Side chains at the interface between a nanobody and a CheW-like protein

The target was a CheW-like domain-containing protein from Pseudomonadota: MARRTGLREFQLSLGERLRTATTAAALQSRLGFQVGADNWFVALHQVSEVIPVPQSVPVPLTASWFRGVANVRGNLYSIIDFSSFQGGDVTGAAMERRVILVSDRLIGGAGLLVTRMLGLRNPDQFEKLPLPADAAPWLGGVYAAAGGTRWLELDLPKLVRQSGFLEVGT

The starting binder was this nanobody: QLQLVESGGGLVQAGGSMRLSCAASGFPHIGGMGWHRQAPGKQRELVAKIIVITTTYDDSVKGRFTISRDNTKNTVYLQMNSLKVEDTAVYYCAAKDNSGYRPRYYWGQGTQVTVSS

Folding the sequences together gives this model.
């Protein structure tokens, strides 16, 4: 009885987060995060969940950006260090690190390790800047916030389709 | 064969400009690229790097040097303006390849830049 009630409340809370993420207002919302020193955001509806960094099992003979496989409530996720994937430094061990779980609609079983979360962002508060013609495919846009701080838009569908994103062999 | 080939070095008068190029071949995943330099008797030091579109510069070259990259040619450039005698060094192109088990740095052979007073 108590487990059913607790599980129902959890499922209702998750359902409300997902409904909020898919409403018209939520479709305009962006989820902000930091990768190294860079500020990024991604369309909120492309994210299923943000979790603390789970324990992961390293997999031999895989790329350095591949942190390993983690069991998140019975489902297996490949954990990708986004900074390392882009050619940056491996993300350090700071407590504010998080894993962004990618929506199953885009790809099954993928999580992005990021430096920290920066909360929800409204794109109306940003000015779009020119995007270099030869930018990485997953760079969806470049923006300036108030005060001139640069923000990078993650095109998550393009990221997860990159050759080698989950093909972690050398 | 993974290769980094630098070009553009040489002798230049102080206050002058020079453009270095580095062509990369054989890299299946283009990650961070950059330039390092080693002056006589000194350790190799980062000059500039570019990851995606984010550039990082050593304080001694900010405002004078500009790193850029052409992903269609897998080539990275270093535009060096207002050169000083202390910029004299061997300049090395570097690429960071994170696709293997451990991050690997690949280096070009280096190109000499000599700034005369």
């Amino acid at each position: 009885m108590a487990r059913r009630t607790g599980l129902r409340e959890f499922q209702l809370s998750l359902g409300e987060r997902l409904r909020t993420a898919t409403t018209a207002a939520a479709l305009q919302s962006r989820l902000g995060f930091q990768v190294g020193a860079d500020n990024w955001f991604v369309a909120l509806h492309q994210v299923s969940e943000v979790i603390p960094v789970p324990q992961s099992v390293p997999v031999p003979l895989t790329a350095s950006w591949f942190r390993g496989v983690a069991n998140v409530r019975g489902n297996l996720y490949s954990i990708i260090d986004f900074s390392s994937f882009q050619g940056g430094d491996v993300t350090g061990a700071a407590m504010e690190r998080r894993v962004i779980l990618v929506s199953d609609r885009l790809i099954g079983g993928a999580g992005l390790l990021v430096t920290r979360m920066l909360g929800l962002r409204n794109p109306d508060q940003f000015e779009k800047l020119p995007l270099p013609a030869d930018a990485a495919p997953w760079l969806g846009g470049v923006y300036a916030a108030a005060g001139g701080t640069r923000w990078l838009e993650l095109d998550l569908p393009k990221l997860v389709r990159q050759s080698g994103f989950l093909e972690v062999g050398t | 064969q993974l290769q980094l080939v630098e070009s553009g070095g040489g002798l230049v008068q102080a206050g002058g400009s020079m453009r270095l190029s580095c062509a990369a071949s054989g890299f299946p995943h283009i990650g961070g690229m950059g330039w390092h330099r080693q002056a006589p008797g000194k350790q190799r030091e980062l000059v500039a790097k570019i990851i995606v579109i984010t550039t990082t510069y050593d304080d001694s070259v900010k405002g004078r040097f500009t790193i850029s990259r052409d992903n269609t040619k897998n080539t990275v450039y270093l535009q060096m303006n207002s050169l000083k005698v202390e910029d004299t060094a061997v300049y090395y192109c570097a690429a960071k390849d994170n696709s293997g088990y451990r991050p690997r740095y690949y280096w070009g052979q280096g190109t000499q830049v000599t700034v005369s007073s």

Let us begin at the site, numbering each chain sequentially rather than by an antibody scheme. Residues belong to the binder unless I assign them to the target. CDR1 lay beside the target's helical F85, while CDR2 reached from target Q86, G87 and G88 to a hydrophobic patch of target L139, V142 and L152. CDR3 followed the target loop around S64 and W65 and also met target S84 and D89.

Every structure and every effect I describe came from computation, not from measurement. Each design was compared with its parent, the best design up to that point.

Design 1 combined I51V in CDR2 with G100P in CDR3. I51 had rested against target Q86, G87 and G88, and G100 had shared a backbone hydrogen bond with target S64. The pair was predicted to bind worse, and no reliable pose emerged. Proline lacks an amide hydrogen and restricts the backbone, which might have disturbed the bond to target S64, but either substitution could have been responsible.

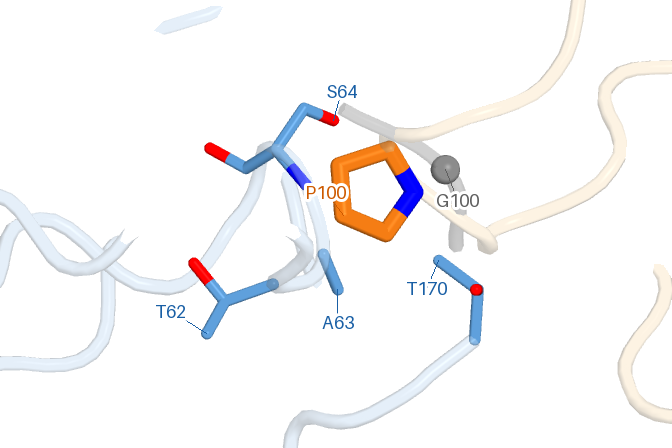
G100P, overlaid on the parent's pose near target T62, A63 and S64, with the old side chain gray, the new one orange and target residues blue. Here and below, any dashes link polar atoms that lie close in one sampled model; the text follows the consensus of the predictions, so the two can differ.

Design 2 made the CDR1 substitution G31K, where glycine had only grazed target Q86 and G87. This was a predicted gain, and the design became the parent. The lysine lay against target Q86 and W138. Its long hydrocarbon stem probably supplied a packing surface that glycine could not offer.

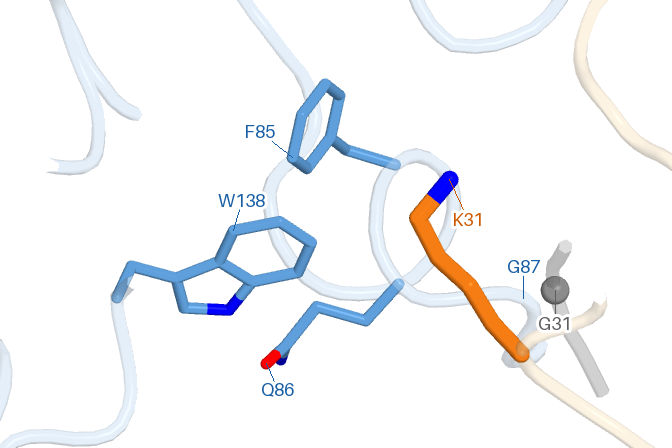
G31K beside target F85, Q86, G87 and W138.

Design 3 introduced I53R in CDR2. The isoleucine had nestled among target P132, L139, V142, R150 and L152. The substitution was predicted to be severely damaging. The binder could not be placed with confidence, but a long, positive side chain plausibly suited neither the hydrophobic patch nor the neighboring target R150.

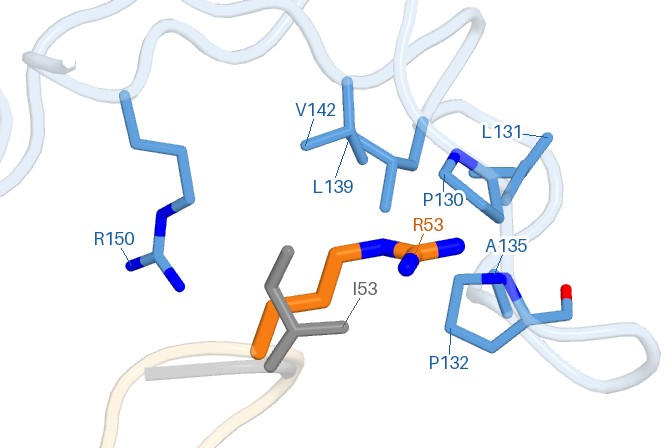
I53R, overlaid on the parent's pose among target P132, L139, V142 and R150.

Design 4 tried I51Y, replacing the isoleucine that lay across target Q86, G87 and G88. It was expected to reduce affinity sharply. There was no trustworthy pose to inspect, so I can only suggest that an aromatic ring was too bulky for a position so close to the target's backbone.

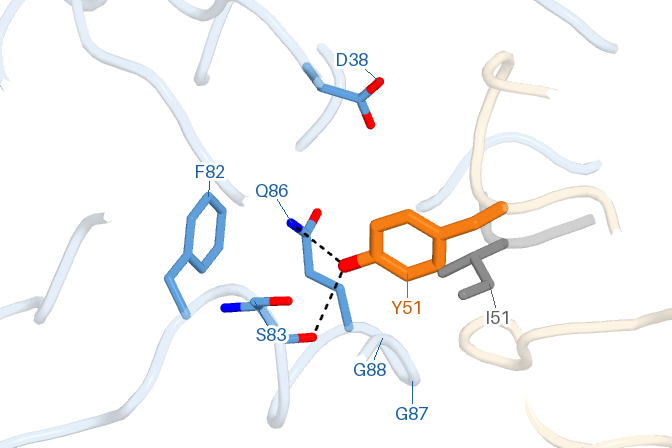
I51Y with target D38, F82, S83, Q86, G87 and G88.

Design 5 paired I51T with P103N in CDR3. I51 had covered the target's Q86 to G88 stretch, and P103 had leaned on target S64. Together they were predicted to weaken binding, and the arrangement of the complex was uncertain. Threonine offers less hydrophobic surface and removing proline can loosen a loop, though these possible costs could not be separated.

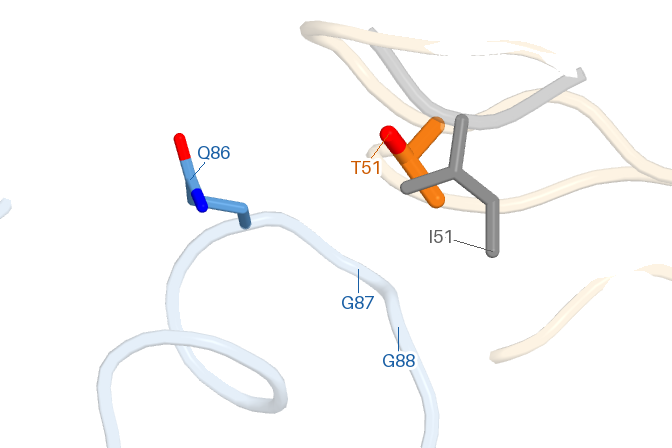
I51T next to target Q86, G87 and G88.

Design 6 brought together V52T in CDR2 and S99L in CDR3. V52 had contacted target Q86, while S99 had just brushed target A63 and W65. The result was a large predicted loss, with no dependable pose. Threonine resembles valine in shape but adds a hydroxyl, and leucine needs more room than serine. Either change might have spoiled the fit.

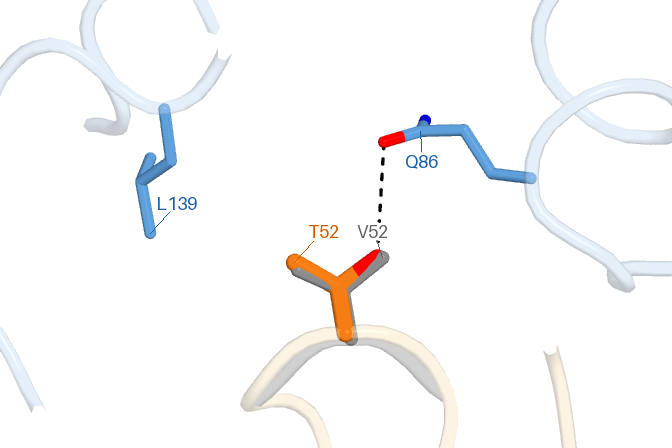
V52T alongside target Q86 and L139.

Design 7 carried I30N, at a CDR1 position with no consistent target contact. It was predicted to bind far better and became the parent, keeping G31K. N30 settled against target Q86 and formed a hydrogen bond between its backbone and that of target G87. Next door, H29 gained contacts with target A136 and W138. Because the new bond used the main chain, asparagine probably helped by letting the loop sit differently.

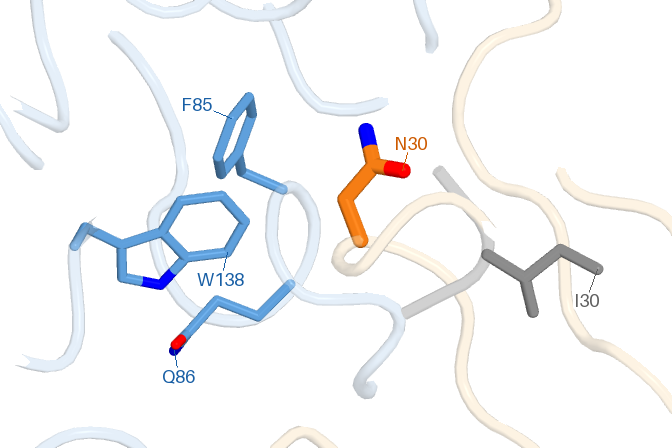
I30N near target F85, Q86 and W138, with the earlier binder overlaid on the new pose.

Design 8 tested N98L in CDR3. The asparagine's backbone had bonded to target S64, while its side chain touched target S84 and hydrogen-bonded to that serine's hydroxyl and to the backbones of target S84 and G88. The substitution was predicted to weaken binding greatly. Leucine kept one backbone bond to target S64 and contacted target W65, S84 and G87, but could make no side-chain hydrogen bonds. H29 also lost its packing with target A136 to W138. A new salt bridge from K49 to target D89 apparently could not compensate.

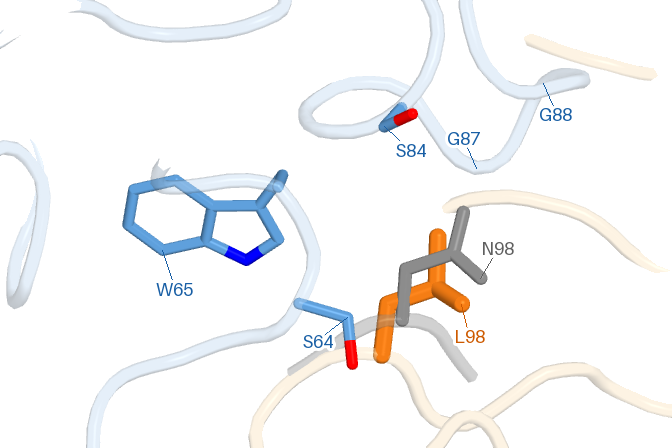
N98L among target S64, W65, S84, G87 and G88.

Design 9 combined H29Y with N98Q. H29 had lain along target A135 to W138, and N98 had linked target S64, S84 and G88. This pair was expected to reduce affinity substantially. Tyrosine retained the packing except at target A135, and glutamine retained the hydrogen bonds except the one to the backbone of target S84. The longer amide may have fitted less precisely, although H29Y could have shared the blame.

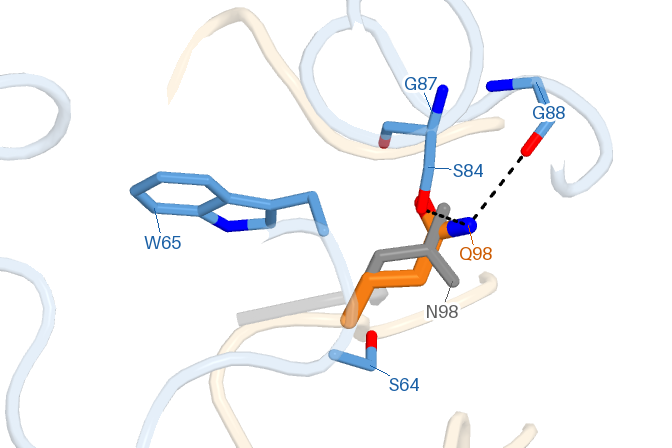
N98Q surrounded by target S64, W65, S84, G87 and G88.

Design 10 made N98Y alone, again replacing the asparagine bonded to target S64, S84 and G88. A large loss was predicted. Tyrosine spread over target W65, S84, G87, G88 and V90, yet both hydrogen bonds to target S84 disappeared. Leucine, glutamine and tyrosine all lacked the bond to that serine's backbone, suggesting that exact polar geometry mattered more here than added surface.

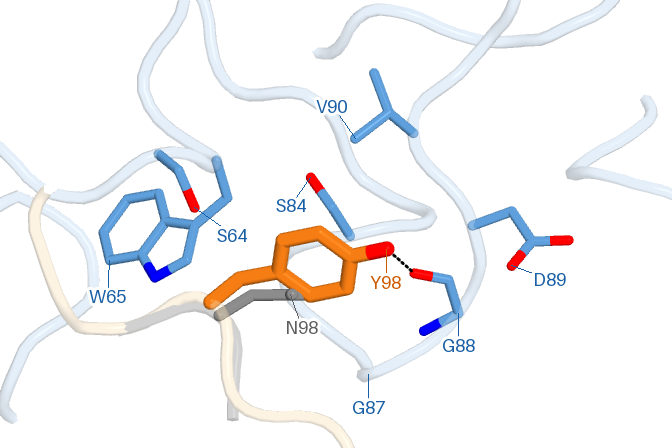
N98Y with target S64, W65, S84, G87, G88 and V90.

Design 11 introduced I53T, where isoleucine had sat against target P132, L139, V142, R150 and L152. It was predicted to bind much worse. Threonine made a hydrogen bond to target R150 but gave up the packing. The likely lesson is that an added polar bond was poor payment for uncovering a hydrophobic patch.

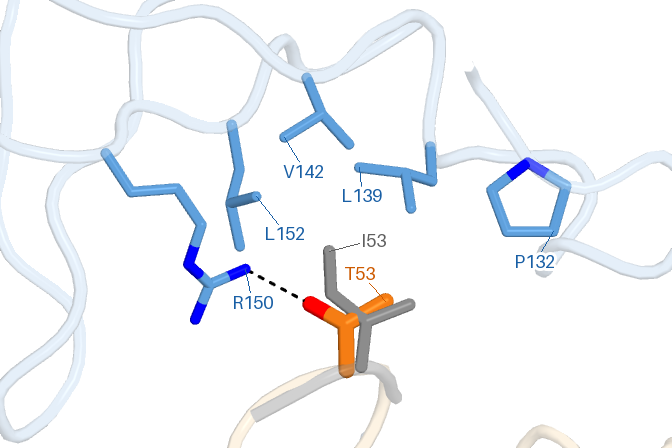
I53T facing target P132, L139, V142, R150 and L152.

Design 12 joined I51V to Y105D in CDR3. I51 had touched target Q86, G87 and G88, whereas Y105 had no persistent target partner. The combination was predicted to be damaging. Valine no longer reached target Q86, and D105 made no stable contact. Elsewhere, H29 lost target W138 and I53 lost target P132. Both designs containing I51V thus fell behind, consistent with a need for isoleucine's reach, but neither isolated that substitution.

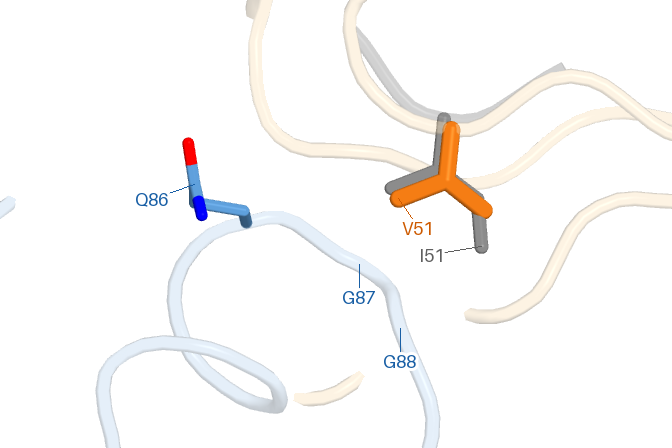
I51V beside target Q86, G87 and G88.

Design 13 tried S99G, at a serine that had only skimmed target A63, W65 and T170. The substitution was predicted to be tolerated, with essentially no change, and the parent was kept. Glycine made the same glancing contacts, so the serine's hydroxyl had probably contributed little.

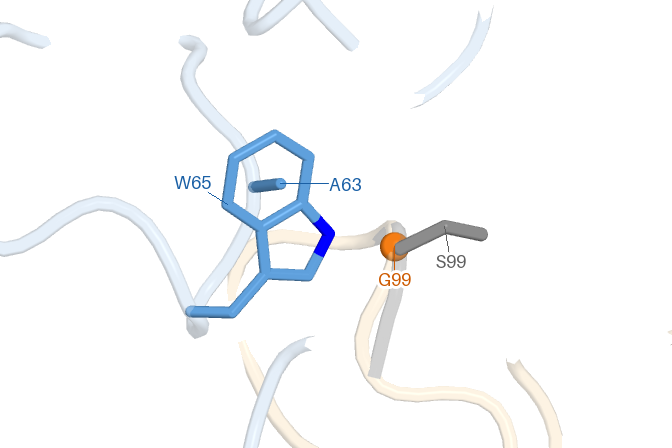
S99G near target A63 and W65.

Design 14 placed I53N at the position contacting target P132, L139, V142, R150 and L152. Affinity was expected to fall steeply, and no convincing pose was found. As with arginine and threonine, the simplest inference was that a polar side chain could not replace isoleucine on this largely nonpolar surface.

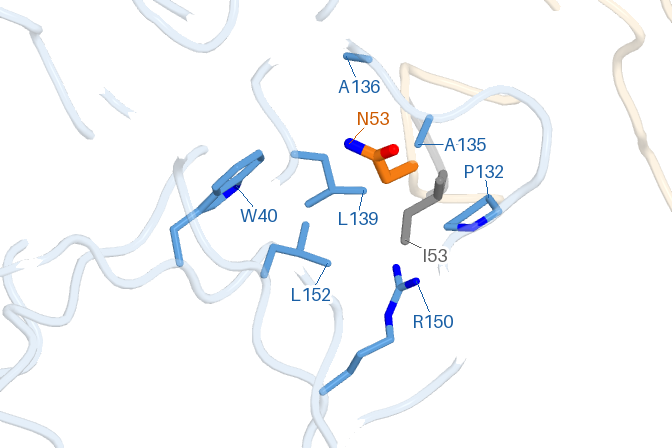
I53N with target W40, P132, L139, R150 and L152.

Design 15 changed two CDR3 neighbors through Y101Q and R102P. Y101 had made only faint contact with target L61, T62, S64 and T170, and R102 with target S64. The pair was predicted to be advantageous, and both were carried forward. Q101 hydrogen-bonded to the backbones of target T62 and A63 and rested against target A63 and S64, while P102 remained peripheral. H29 gained a bond to the backbone of target D134 and K49 a salt bridge with target D89, although N98 and P103 each gave up a contact with target S64. Glutamine may have supplied the bonds while proline steadied the loop, but neither was tested alone.

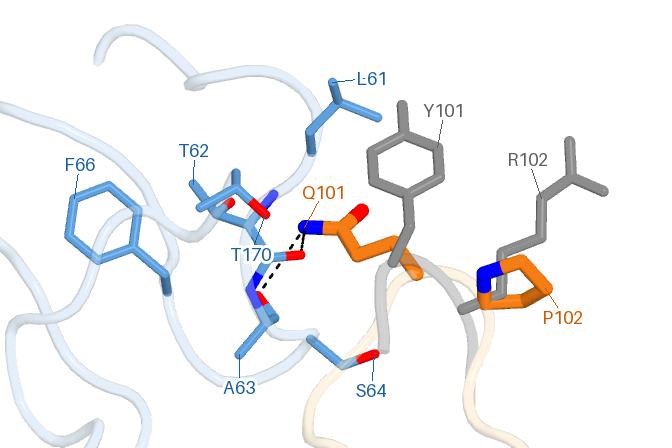
Y101Q and R102P alongside target L61, T62, A63 and S64.

Design 16 combined I53P with P103E. I53 had contacted target L139, V142, R150 and L152, while P103 scarcely reached target S64. The design was predicted to bind far worse and was set aside. P53 kept only target L139 and L152, E103 lay against target S64, and H29 lost contacts with target D134, A135 and W138. Reduced coverage of the hydrophobic patch would fit the other results at position 53, though P103E may also have contributed.

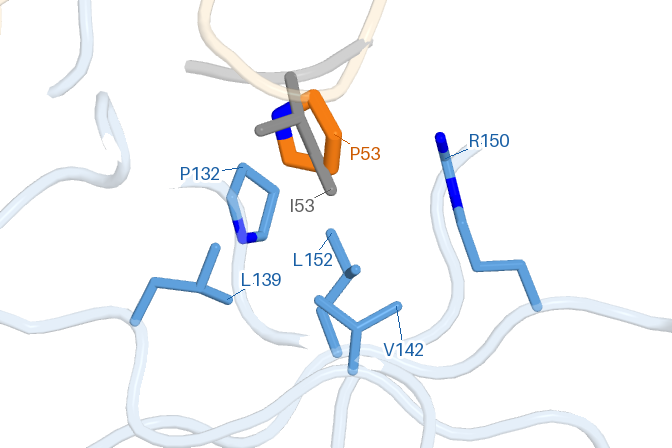
I53P among target P132, L139, V142, R150 and L152.

The best design overall was design 15, carrying I30N, G31K, Y101Q and R102P. It had a confidently modelled interface and was predicted to bind far better than the starting nanobody.

Here is its sequence: QLQLVESGGGLVQAGGSMRLSCAASGFPHNKGMGWHRQAPGKQRELVAKIIVITTTYDDSVKGRFTISRDNTKNTVYLQMNSLKVEDTAVYYCAAKDNSGQPPRYYWGQGTQVTVSS

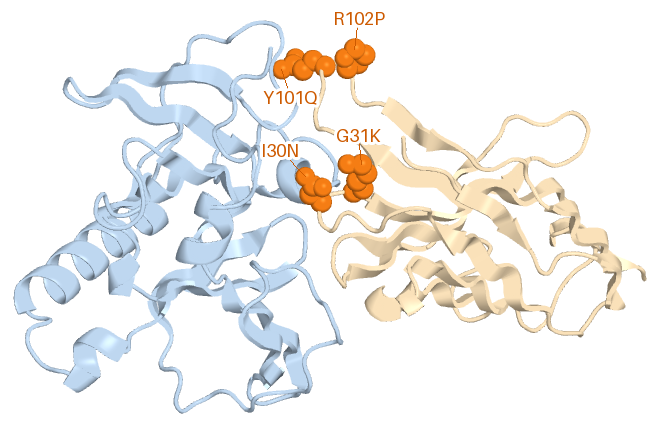
The whole final complex, with the target pale blue, the binder pale orange and side chains that differ from the start as orange spheres.

So what did this target want from a binder? The predictions most clearly favored two anchors: a branched hydrophobic isoleucine at position 53, covering target L139, V142 and L152, and the short amide of asparagine at 98, bonding to target S84 and G88. They also favored keeping isoleucine at 51 and, less certainly, valine at 52 beside target Q86.

Around those anchors, the predictions favored loops that met the target's exposed backbone. That meant asparagine at 30 beside target G87, with H29 lying along target A135 to W138, and glutamine at 101, accompanied by proline at 102, beside target T62 and A63. Lysine at 31 brought a predicted gain when introduced, although its contacts were not evident in the final interface. Position 99 could do without a side chain.

The predictions argued against polar or charged residues at 53, and probably proline too, against an aromatic ring at 51, and against trading the hydrogen bonds of N98 for bulk.